# Nanobody designs against a molybdopterin synthase sulfur carrier subunit

The target is the molybdopterin synthase sulfur carrier subunit from unclassified Candidatus Bathyarchaeota.

Target sequence: MSKIKIKLLGTLKWAAGKEQQEIEAPESINVGELLESLAVNSSRMKSILGKNIIANSRPNMIILINEVEIGLLEGLNTDLLDGDTLTLIPTAHGG

Starting nanobody, numbered sequentially along the chain: QVQLVESGGGLVQPGGSLRLSCAASGFTISGVMMNWYRQVPGQGLEWVTSISPYGKEKYADSVKGRFTVSRDNPKSTVSLQMNSLKPEDTGVYYCMAFAEDPDEFLHWGQGTQVTVSS

A model of the two together, with the target as the first chain:
């Protein structure tokens, strides 16, 4: 299991205004898989992320791992490792 | 401490059946969306099924008609009945809990191995 901190900034915030939460996840989970799990379980996240997150070449948010944009890494296929912080920042006009 | 513990995995022949169980502790599942995922060798993490707090079931097309999810809120357990198993169903099966209210959280179990040998 990997301990991953998830920060949801701007209008995305977790319920009750919480900006971050630490979770335990399968060790081989990547960014795309984690985001899809949110979309399956949350109509709010499904609306923001869309049905085809992996197929969408223009996502409606900025996605960082440890303050590095995933476009500089492996995109949605970037693995999340123990101790990583995933940050989601909504774009003002992507919604 | 919140925990999800999967059990019931094992080795089974194609066409066989297994029943997985997920036991929750540290929270009440009665308001919680419960899920099964599997990590299939070479294919990453795949959503298998969900069951809502109110009992609405959803299934991936690959398991529809063969798998049945159920929940027992008083016992804080979720079960996955897997029938007509195929080699393609081999993988580690994870229970996952998601809640938005009152405190939003996302938790995964540690997984249980299912092997369908051909």
């Amino acid at each position: 299991m990997s301990k991953i901190k998830i920060k949801l900034l701007g209008t995305l915030k977790w319920a009750a205004g919480k900006e971050q939460q630490e979770i335990e996840a399968p060790e081989s989970i990547n960014v795309g898989e984690l985001l899809e799990s949110l979309a399956v379980n949350s109509s709010r996240m499904k609306s923001i992320l869309g049905k085809n997150i992996i197929a969408n070449s223009r996502p409606n948010m900025i996605i960082l791992i440890n303050e590095v944009e995933i476009g500089l890494l492996e995109g949605l296929n970037t693995d999340l490792l123990d101790g990583d912080t995933l940050t989601l920042i909504p774009t003002a006009h992507g919604g | 401490q919140v925990q999800l513990v999967e059990s019931g995995g094992g080795l089974v022949q194609p066409g066989g059946s297994l029943r997985l169980s997920c036991a929750a502790s540290g929270f009440t599942i009665s308001g919680v969306m419960m899920n099964w995922y599997r990590q299939v060798p070479g294919q990453g993490l795949e959503w298998v099924t969900s069951i809502s707090p109110y009992g609405k079931e959803k299934y991936a097309d690959s398991v529809k008609g063969r798998f049945t999810v159920s929940r027992d809120n008083p016992k804080s357990t979720v079960s996955l009945q897997m029938n007509s198993l195929k080699p393609e169903d081999t993988g580690v099966y994870y229970c996952m809990a998601f809640a938005e209210d009152p405190d939003e959280f996302l938790h995964w179990g540690q997984g249980t191995q299912v092997t369908v040998s051909s």

All structures and effects on binding described here are computed predictions rather than measurements.

Design 1. M96N, E104V and L106V change the binder's CDR3. Met96 rests on target Ser37, Glu104 contacts target Trp14, Ala15, Lys18, Gln21 and Arg44, and Leu106 packs against target Ile23 and Leu38. The variant is predicted to bind less tightly than its parent, the starting nanobody. Val104 keeps only Trp14, Val106 keeps only Ile23, and Asn96 grazes target Asn41. Lost packing and polar bonds probably outweigh new contacts made by the framework.

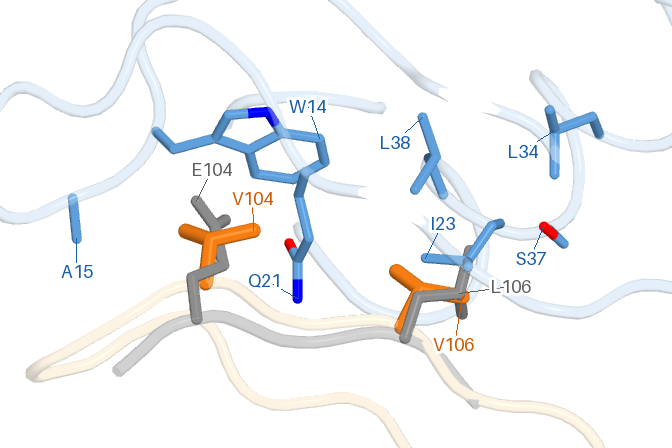
E104V and L106V near target Trp14, Ile23 and Leu38, with old side chains gray, new ones orange and target residues blue. In every panel, a dashed line is a polar contact in that particular model; some don't hold up in repeat predictions, and the text doesn't count them.

Design 2. F98L, F105V and L106R replace hydrophobic CDR3 residues. Phe98 lies against target Leu38, Asn41 and Ser42, Phe105 brushes target Gln21, and Leu106 also touches Leu38. Together they are predicted to reduce affinity sharply. No reliable binding pose emerges; a charged arginine plausibly suits the nonpolar patch under Leu106 poorly.

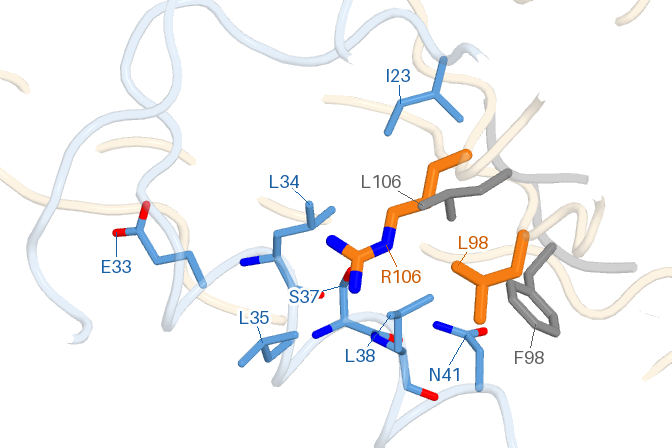
L106R and F98L, overlaid on the parent's pose, near target Ile23, Leu38 and Asn41.

Design 3. M33S and L106Q put polar side chains where CDR1's Met33 meets target Asn41 and Leu106 meets target Ile23 and Leu38. In the prediction, they render the binder far less potent at binding. Its placement is uncertain, though lost nonpolar packing at either site could be responsible.

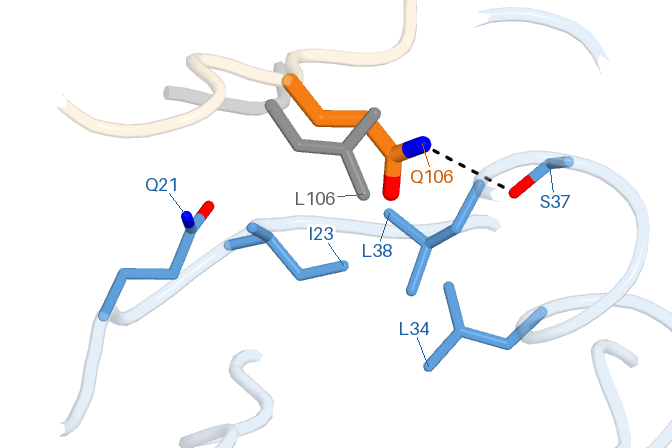
L106Q near target Gln21, Ile23 and Leu38.

Design 4. M33I, S50R and E104G span all three CDRs. Met33 touches target Asn41, Ser50 grazes target Val40, and Glu104 forms a salt bridge with target Arg44. This variant is modelled as binding much less tightly than the parent, with no dependable pose. Glycine removes the charge and may loosen CDR3, while arginine may crowd the interface.

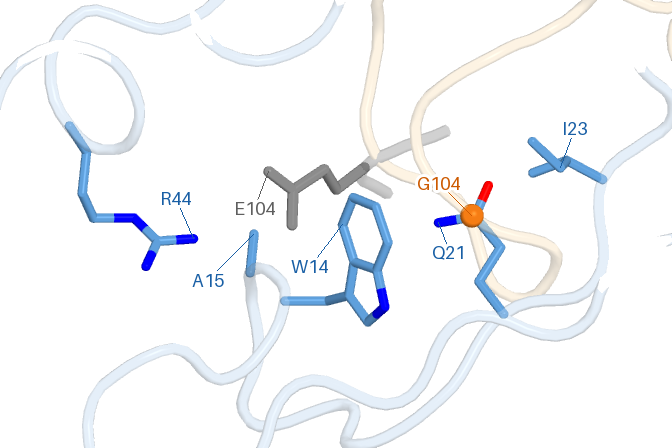
E104G, overlaid on the parent's pose, near target Trp14, Ala15 and Arg44.

Design 5. N35L, F105Q and L106G alter Asn35, a CDR1 residue hydrogen-bonded to target Asn41, and the CDR3 pair beside target Gln21 and Ile23. Compared with the parent, predicted affinity falls steeply. The complex is too uncertain to inspect, but a leucine side chain cannot make that hydrogen bond, and glycine offers nothing to pack.

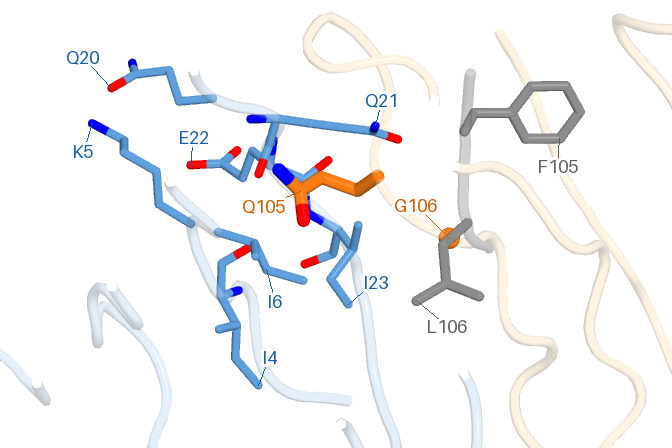
L106G and F105Q, overlaid on the parent's pose, near target Ile6, Gln21 and Ile23.

Design 6. S50K, F105D and L106E introduce charges where the parent lightly touches target Val40 and Gln21 and covers target Ile23 and Leu38. They are expected to leave the binder far less potent at binding. No convincing pose results, possibly because burying charge against these largely nonpolar residues is costly.

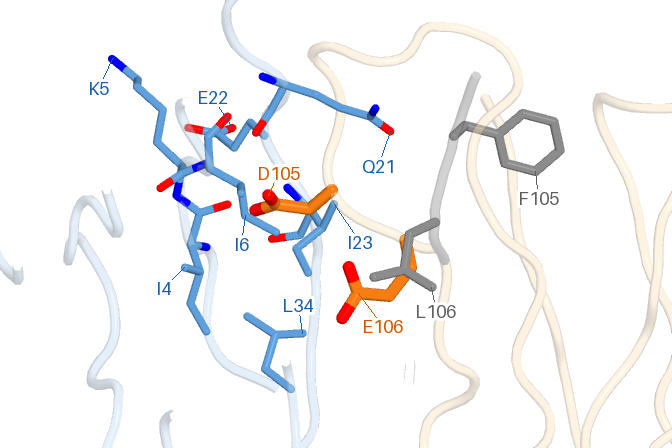
L106E and F105D, overlaid on the parent's pose, near target Gln21, Glu22 and Ile23.

Design 7. N35M and L106Y replace the amide bonded to target Asn41 and the leucine on target Ile23 and Leu38. The variant is computed to bind much more weakly than the parent. Its contacts cannot be read with confidence. Tyrosine may be too bulky, or the missing amide may matter more.

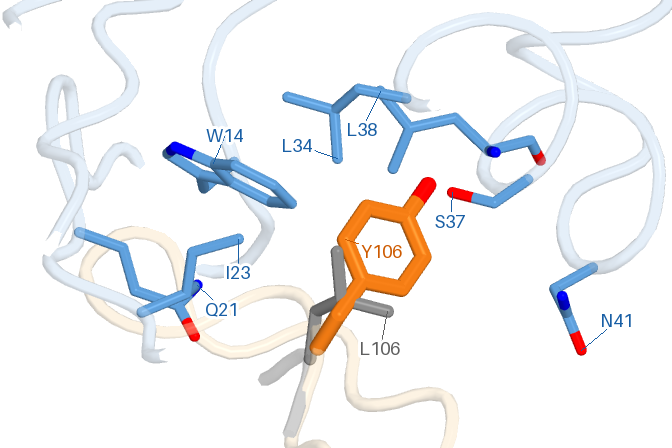
L106Y, overlaid on the parent's pose, near target Ile23, Leu34 and Leu38.

Design 8. M96H and H107R change Met96, which sits on target Ser37, and CDR3's His107, which has no lasting target contact. The pair is predicted to reduce affinity greatly, and the binder finds no settled position. A rigid, polar ring may fit against the target helix less easily than flexible methionine.

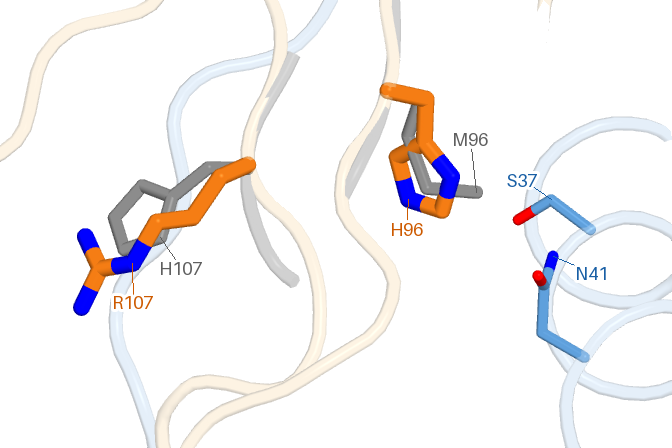
M96H and H107R, overlaid on the parent's pose, with target Ser37 and Asn41.

Design 9. E104S and F105W shorten the glutamate that reaches target Ala15 and Arg44 and enlarge the ring beside target Gln21. They render the binder less potent in predicted binding. Trp105 now packs against Gln21 and Ser104 retains target Trp14, but the Ala15 and Arg44 contacts disappear, as does binder Leu106's backbone bond to Gln21. The added packing apparently does not repay these losses.

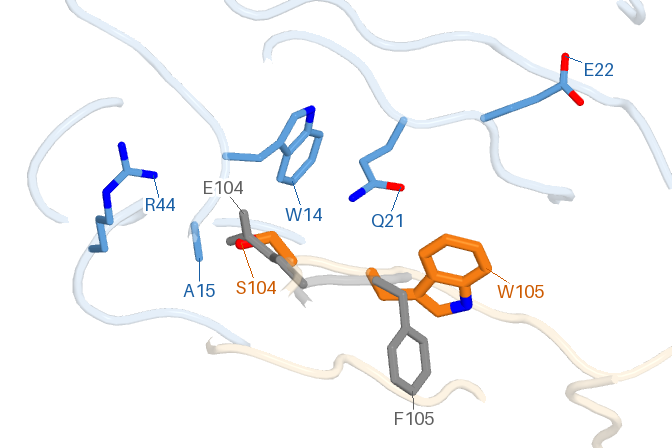
E104S and F105W near target Trp14, Gln21 and Arg44.

Design 10. F98P and H107W replace the ring on target Leu38, Asn41 and Ser42 and a histidine with no steady partner. The variant is predicted to bind far less tightly than the parent. There is no trustworthy pose, but proline removes the aromatic surface and may distort the CDR3 backbone.

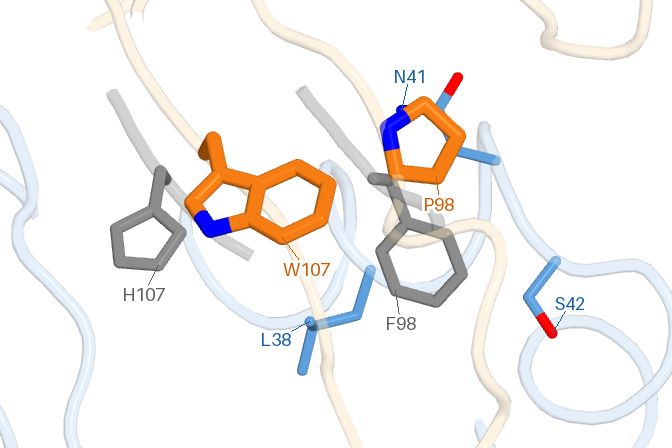
F98P and H107W with target Leu38, Asn41 and Ser42.

Design 11. M33Y and P102E change Met33, on target Asn41, and Pro102, a CDR3 residue without steady contact. They are predicted to enhance affinity, and this design becomes the parent. Tyr33 still rests on Asn41, while Glu102 skims target Lys13. Binder Glu100 gains a salt bridge to target Arg44, and Phe105 engages target Leu8 and Gln21, although Glu104 leaves target Trp14 and Ala15. Removing proline may let the loop resettle, but neither mutation is tested alone.

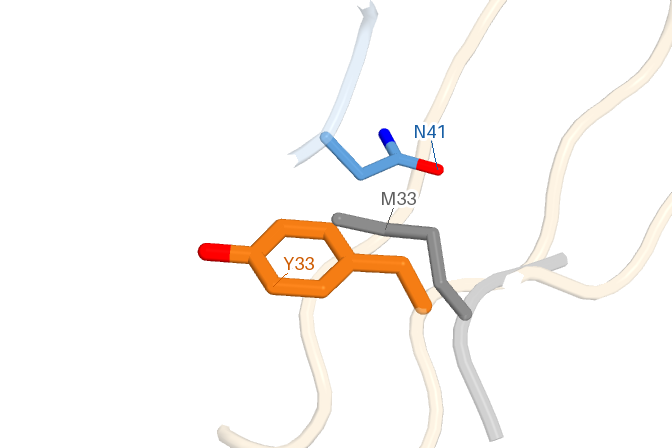
M33Y beside target Asn41.

Design 12. Y33E and L106M replace Tyr33, on target Asn41, and Leu106, now touching target Gln21 and Ile23. They render the binder much less potent in modelled binding, with no reliable pose. Swapping a ring for a charge could weaken the Asn41 contact, and methionine may not reproduce leucine's branched shape.

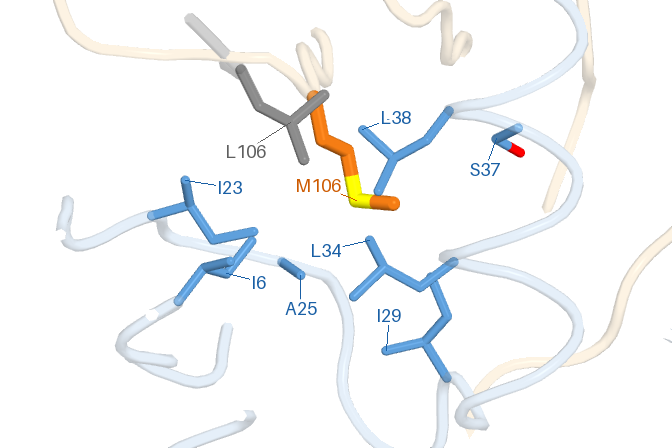
L106M near target Ile23, Leu34 and Leu38.

Design 13. Y33F and F98W remove the hydroxyl from the residue on target Asn41 and enlarge the ring now lying on target Leu38, Ser42 and Met45. The variant is expected to bind far less tightly than the parent. With the complex poorly defined, contacts cannot explain the loss, but aromatic character alone seems insufficient.

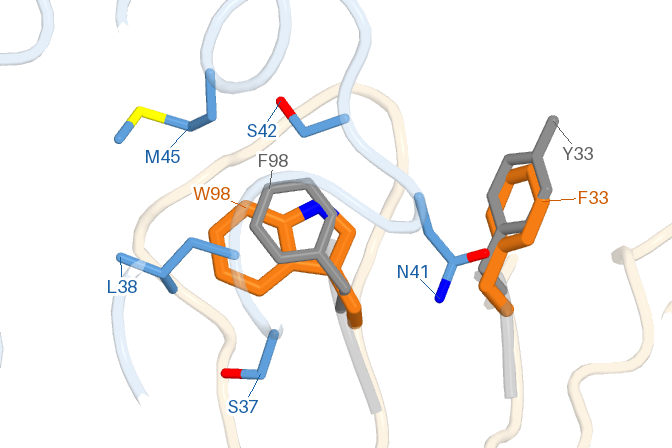
F98W and Y33F near target Leu38, Asn41 and Met45.

Design 14. D101E and F105R alter CDR3's Asp101, salt-bridged to target Arg44, and Phe105, which lies against target Leu8, Gln21 and Leu38. They are predicted to cut affinity severely, and the binder cannot be placed with confidence. Arginine may be unwelcome between the leucines, while the longer acid may misalign the salt bridge.

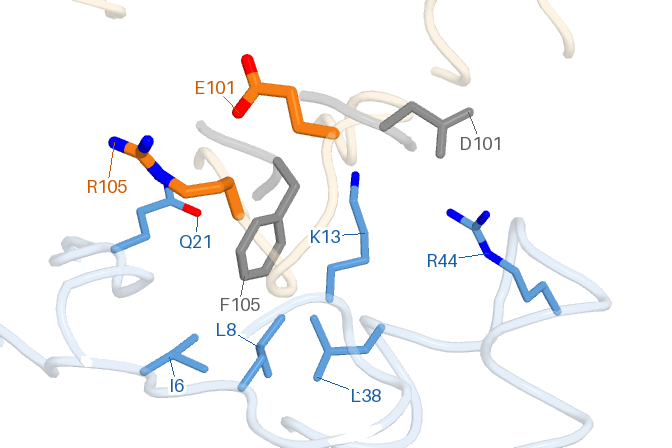
F105R and D101E, overlaid on the parent's pose, near target Leu8, Leu38 and Arg44.

Design 15. Y33G, E104Q and L106A change Tyr33 on target Asn41, Glu104 at the edge of target Gln21, and Leu106 on target Ile23. The computed result is a binder far less potent at binding. No clear pose remains, plausibly because glycine and alanine remove so much packing surface.

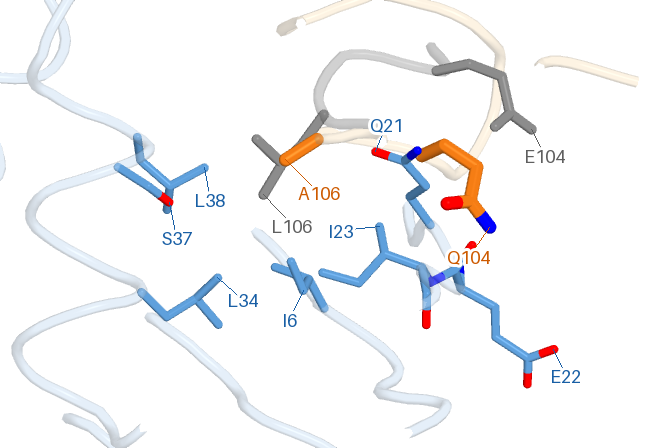
L106A and E104Q, overlaid on the parent's pose, near target Gln21, Ile23 and Leu38.

Design 16. E100D, E102G and E104I change CDR3's glutamates. Glu100 bonds to target Ser42 and Arg44, while Glu102 and Glu104 only brush target Lys13 and Gln21, respectively. The variant is predicted to bind more tightly and becomes the parent. Asp100 keeps the Ser42 and Arg44 bonds, and Gly102's backbone hydrogen-bonds to Arg44. Ile104 packs against target Trp14 and Met45 and pairs its backbone with that of target Lys13 and Ala15. Binder Ser50 gains a hydrogen bond to target Asn41 and Leu106 settles on target Ser37 and Leu38, while Phe105 releases target Leu8 and Gln21. The gain probably reflects a closer fit of the whole loop.

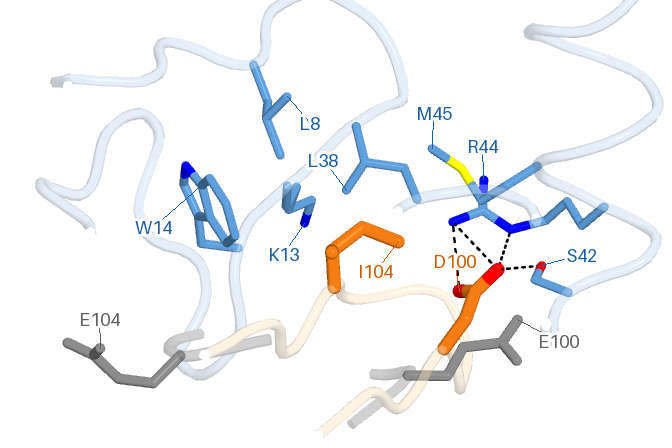
E104I and E100D near target Trp14, Ser42, Arg44 and Met45, with the earlier binder overlaid on the new pose.

Design 17. S50F and I104F replace Ser50, hydrogen-bonded to target Asn41, and Ile104, on target Trp14 and Met45. They are predicted to reduce affinity. Phe50 meets target Val40, and Phe104 extends to target Ile6, Leu8 and Leu38, but the backbone pairing with target Lys13 and Ala15 is gone. Binder Tyr33, Gln39 and Met96 also lose contacts, suggesting that the larger rings shift the binder.

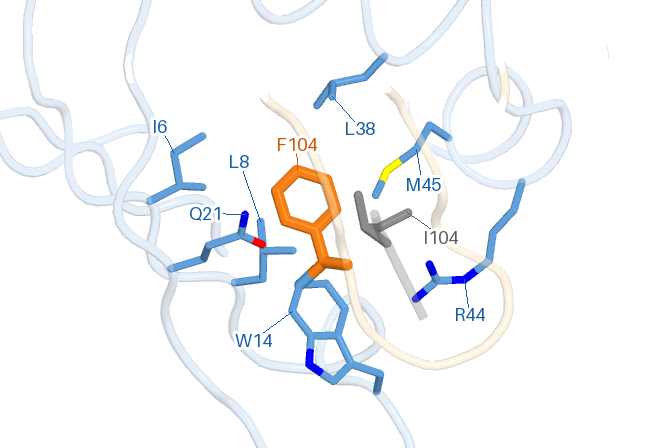
I104F near target Ile6, Leu8, Trp14 and Met45.

Design 18. F98I, G102S and I104Y change Phe98 on target Leu38, Asn41 and Ser42, Gly102 at target Arg44, and Ile104 on target Trp14 and Met45. They render the binder less potent in predicted binding. Ile98 loses Ser42, and neither Ser102 nor binder Asp100 keeps its bond to Arg44. Tyr104 retains the packing but trades backbone pairing for a hydrogen bond to Leu38's backbone. A disrupted polar network is the likely cost.

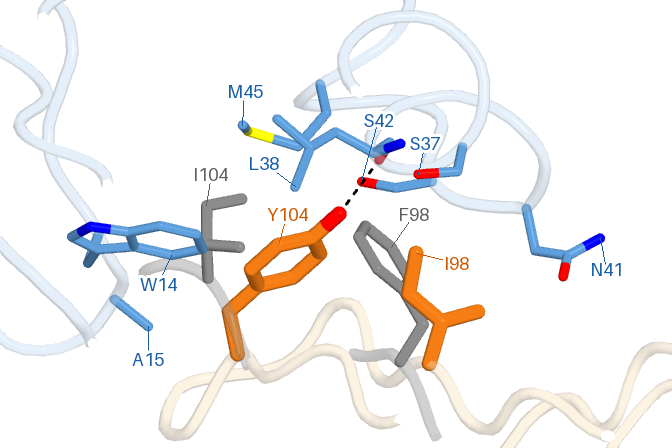
I104Y and F98I near target Trp14, Leu38 and Met45.

Design 19. Y54G and E57T alter CDR2 residues with no persistent target contact. The variant is predicted to bind about as tightly as the parent, which is retained. Neither replacement engages the target, which probably explains why so little changes.

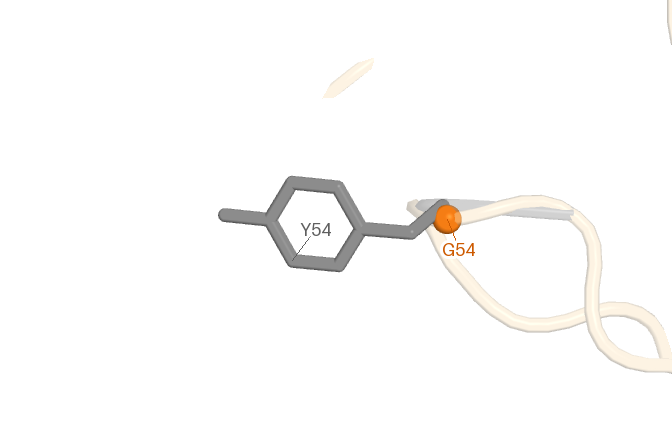
Y54G, with no target residue close enough to draw.

Design 16 is the best overall, with predicted binding far better than that of the starting nanobody. It carries M33Y, E100D, P102G (by way of glutamate) and E104I.

Final sequence: QVQLVESGGGLVQPGGSLRLSCAASGFTISGVYMNWYRQVPGQGLEWVTSISPYGKEKYADSVKGRFTVSRDNPKSTVSLQMNSLKPEDTGVYYCMAFADDGDIFLHWGQGTQVTVSS

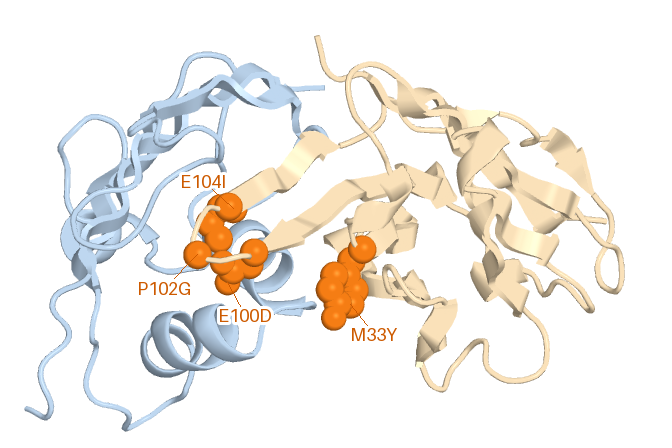
The final complex, with the target pale blue, the binder pale orange and side chains that differ from the start as orange spheres.

The predictions favor a binder that covers the target's Ser37 to Met45 stretch and nearby Trp14 with closely fitted hydrophobic side chains. In CDR3 these are Met96, Phe98, Ile104 and Leu106. Around them, the favored binder has an acid at 100 for target Ser42 and Arg44, glycine at 102, and Tyr33 with the small hydrogen-bonding Asn35 and Ser50 at target Asn41. Framework Leu45, Tyr94 and Trp108, which are never mutated, add nonpolar packing around target Pro26.

The predictions disfavor replacing binder Asn35, Met96, Phe98 or Leu106, since every design that does so fares worse. They also disfavor designs with charge at 105 or 106, bulk at 50, or an aromatic ring in place of Ile104, where backbone pairing with the target appears to matter more than extra packing. Binder positions 54 and 57 tolerate the changes tried. Because every design combines mutations, these preferences for individual positions remain inferences.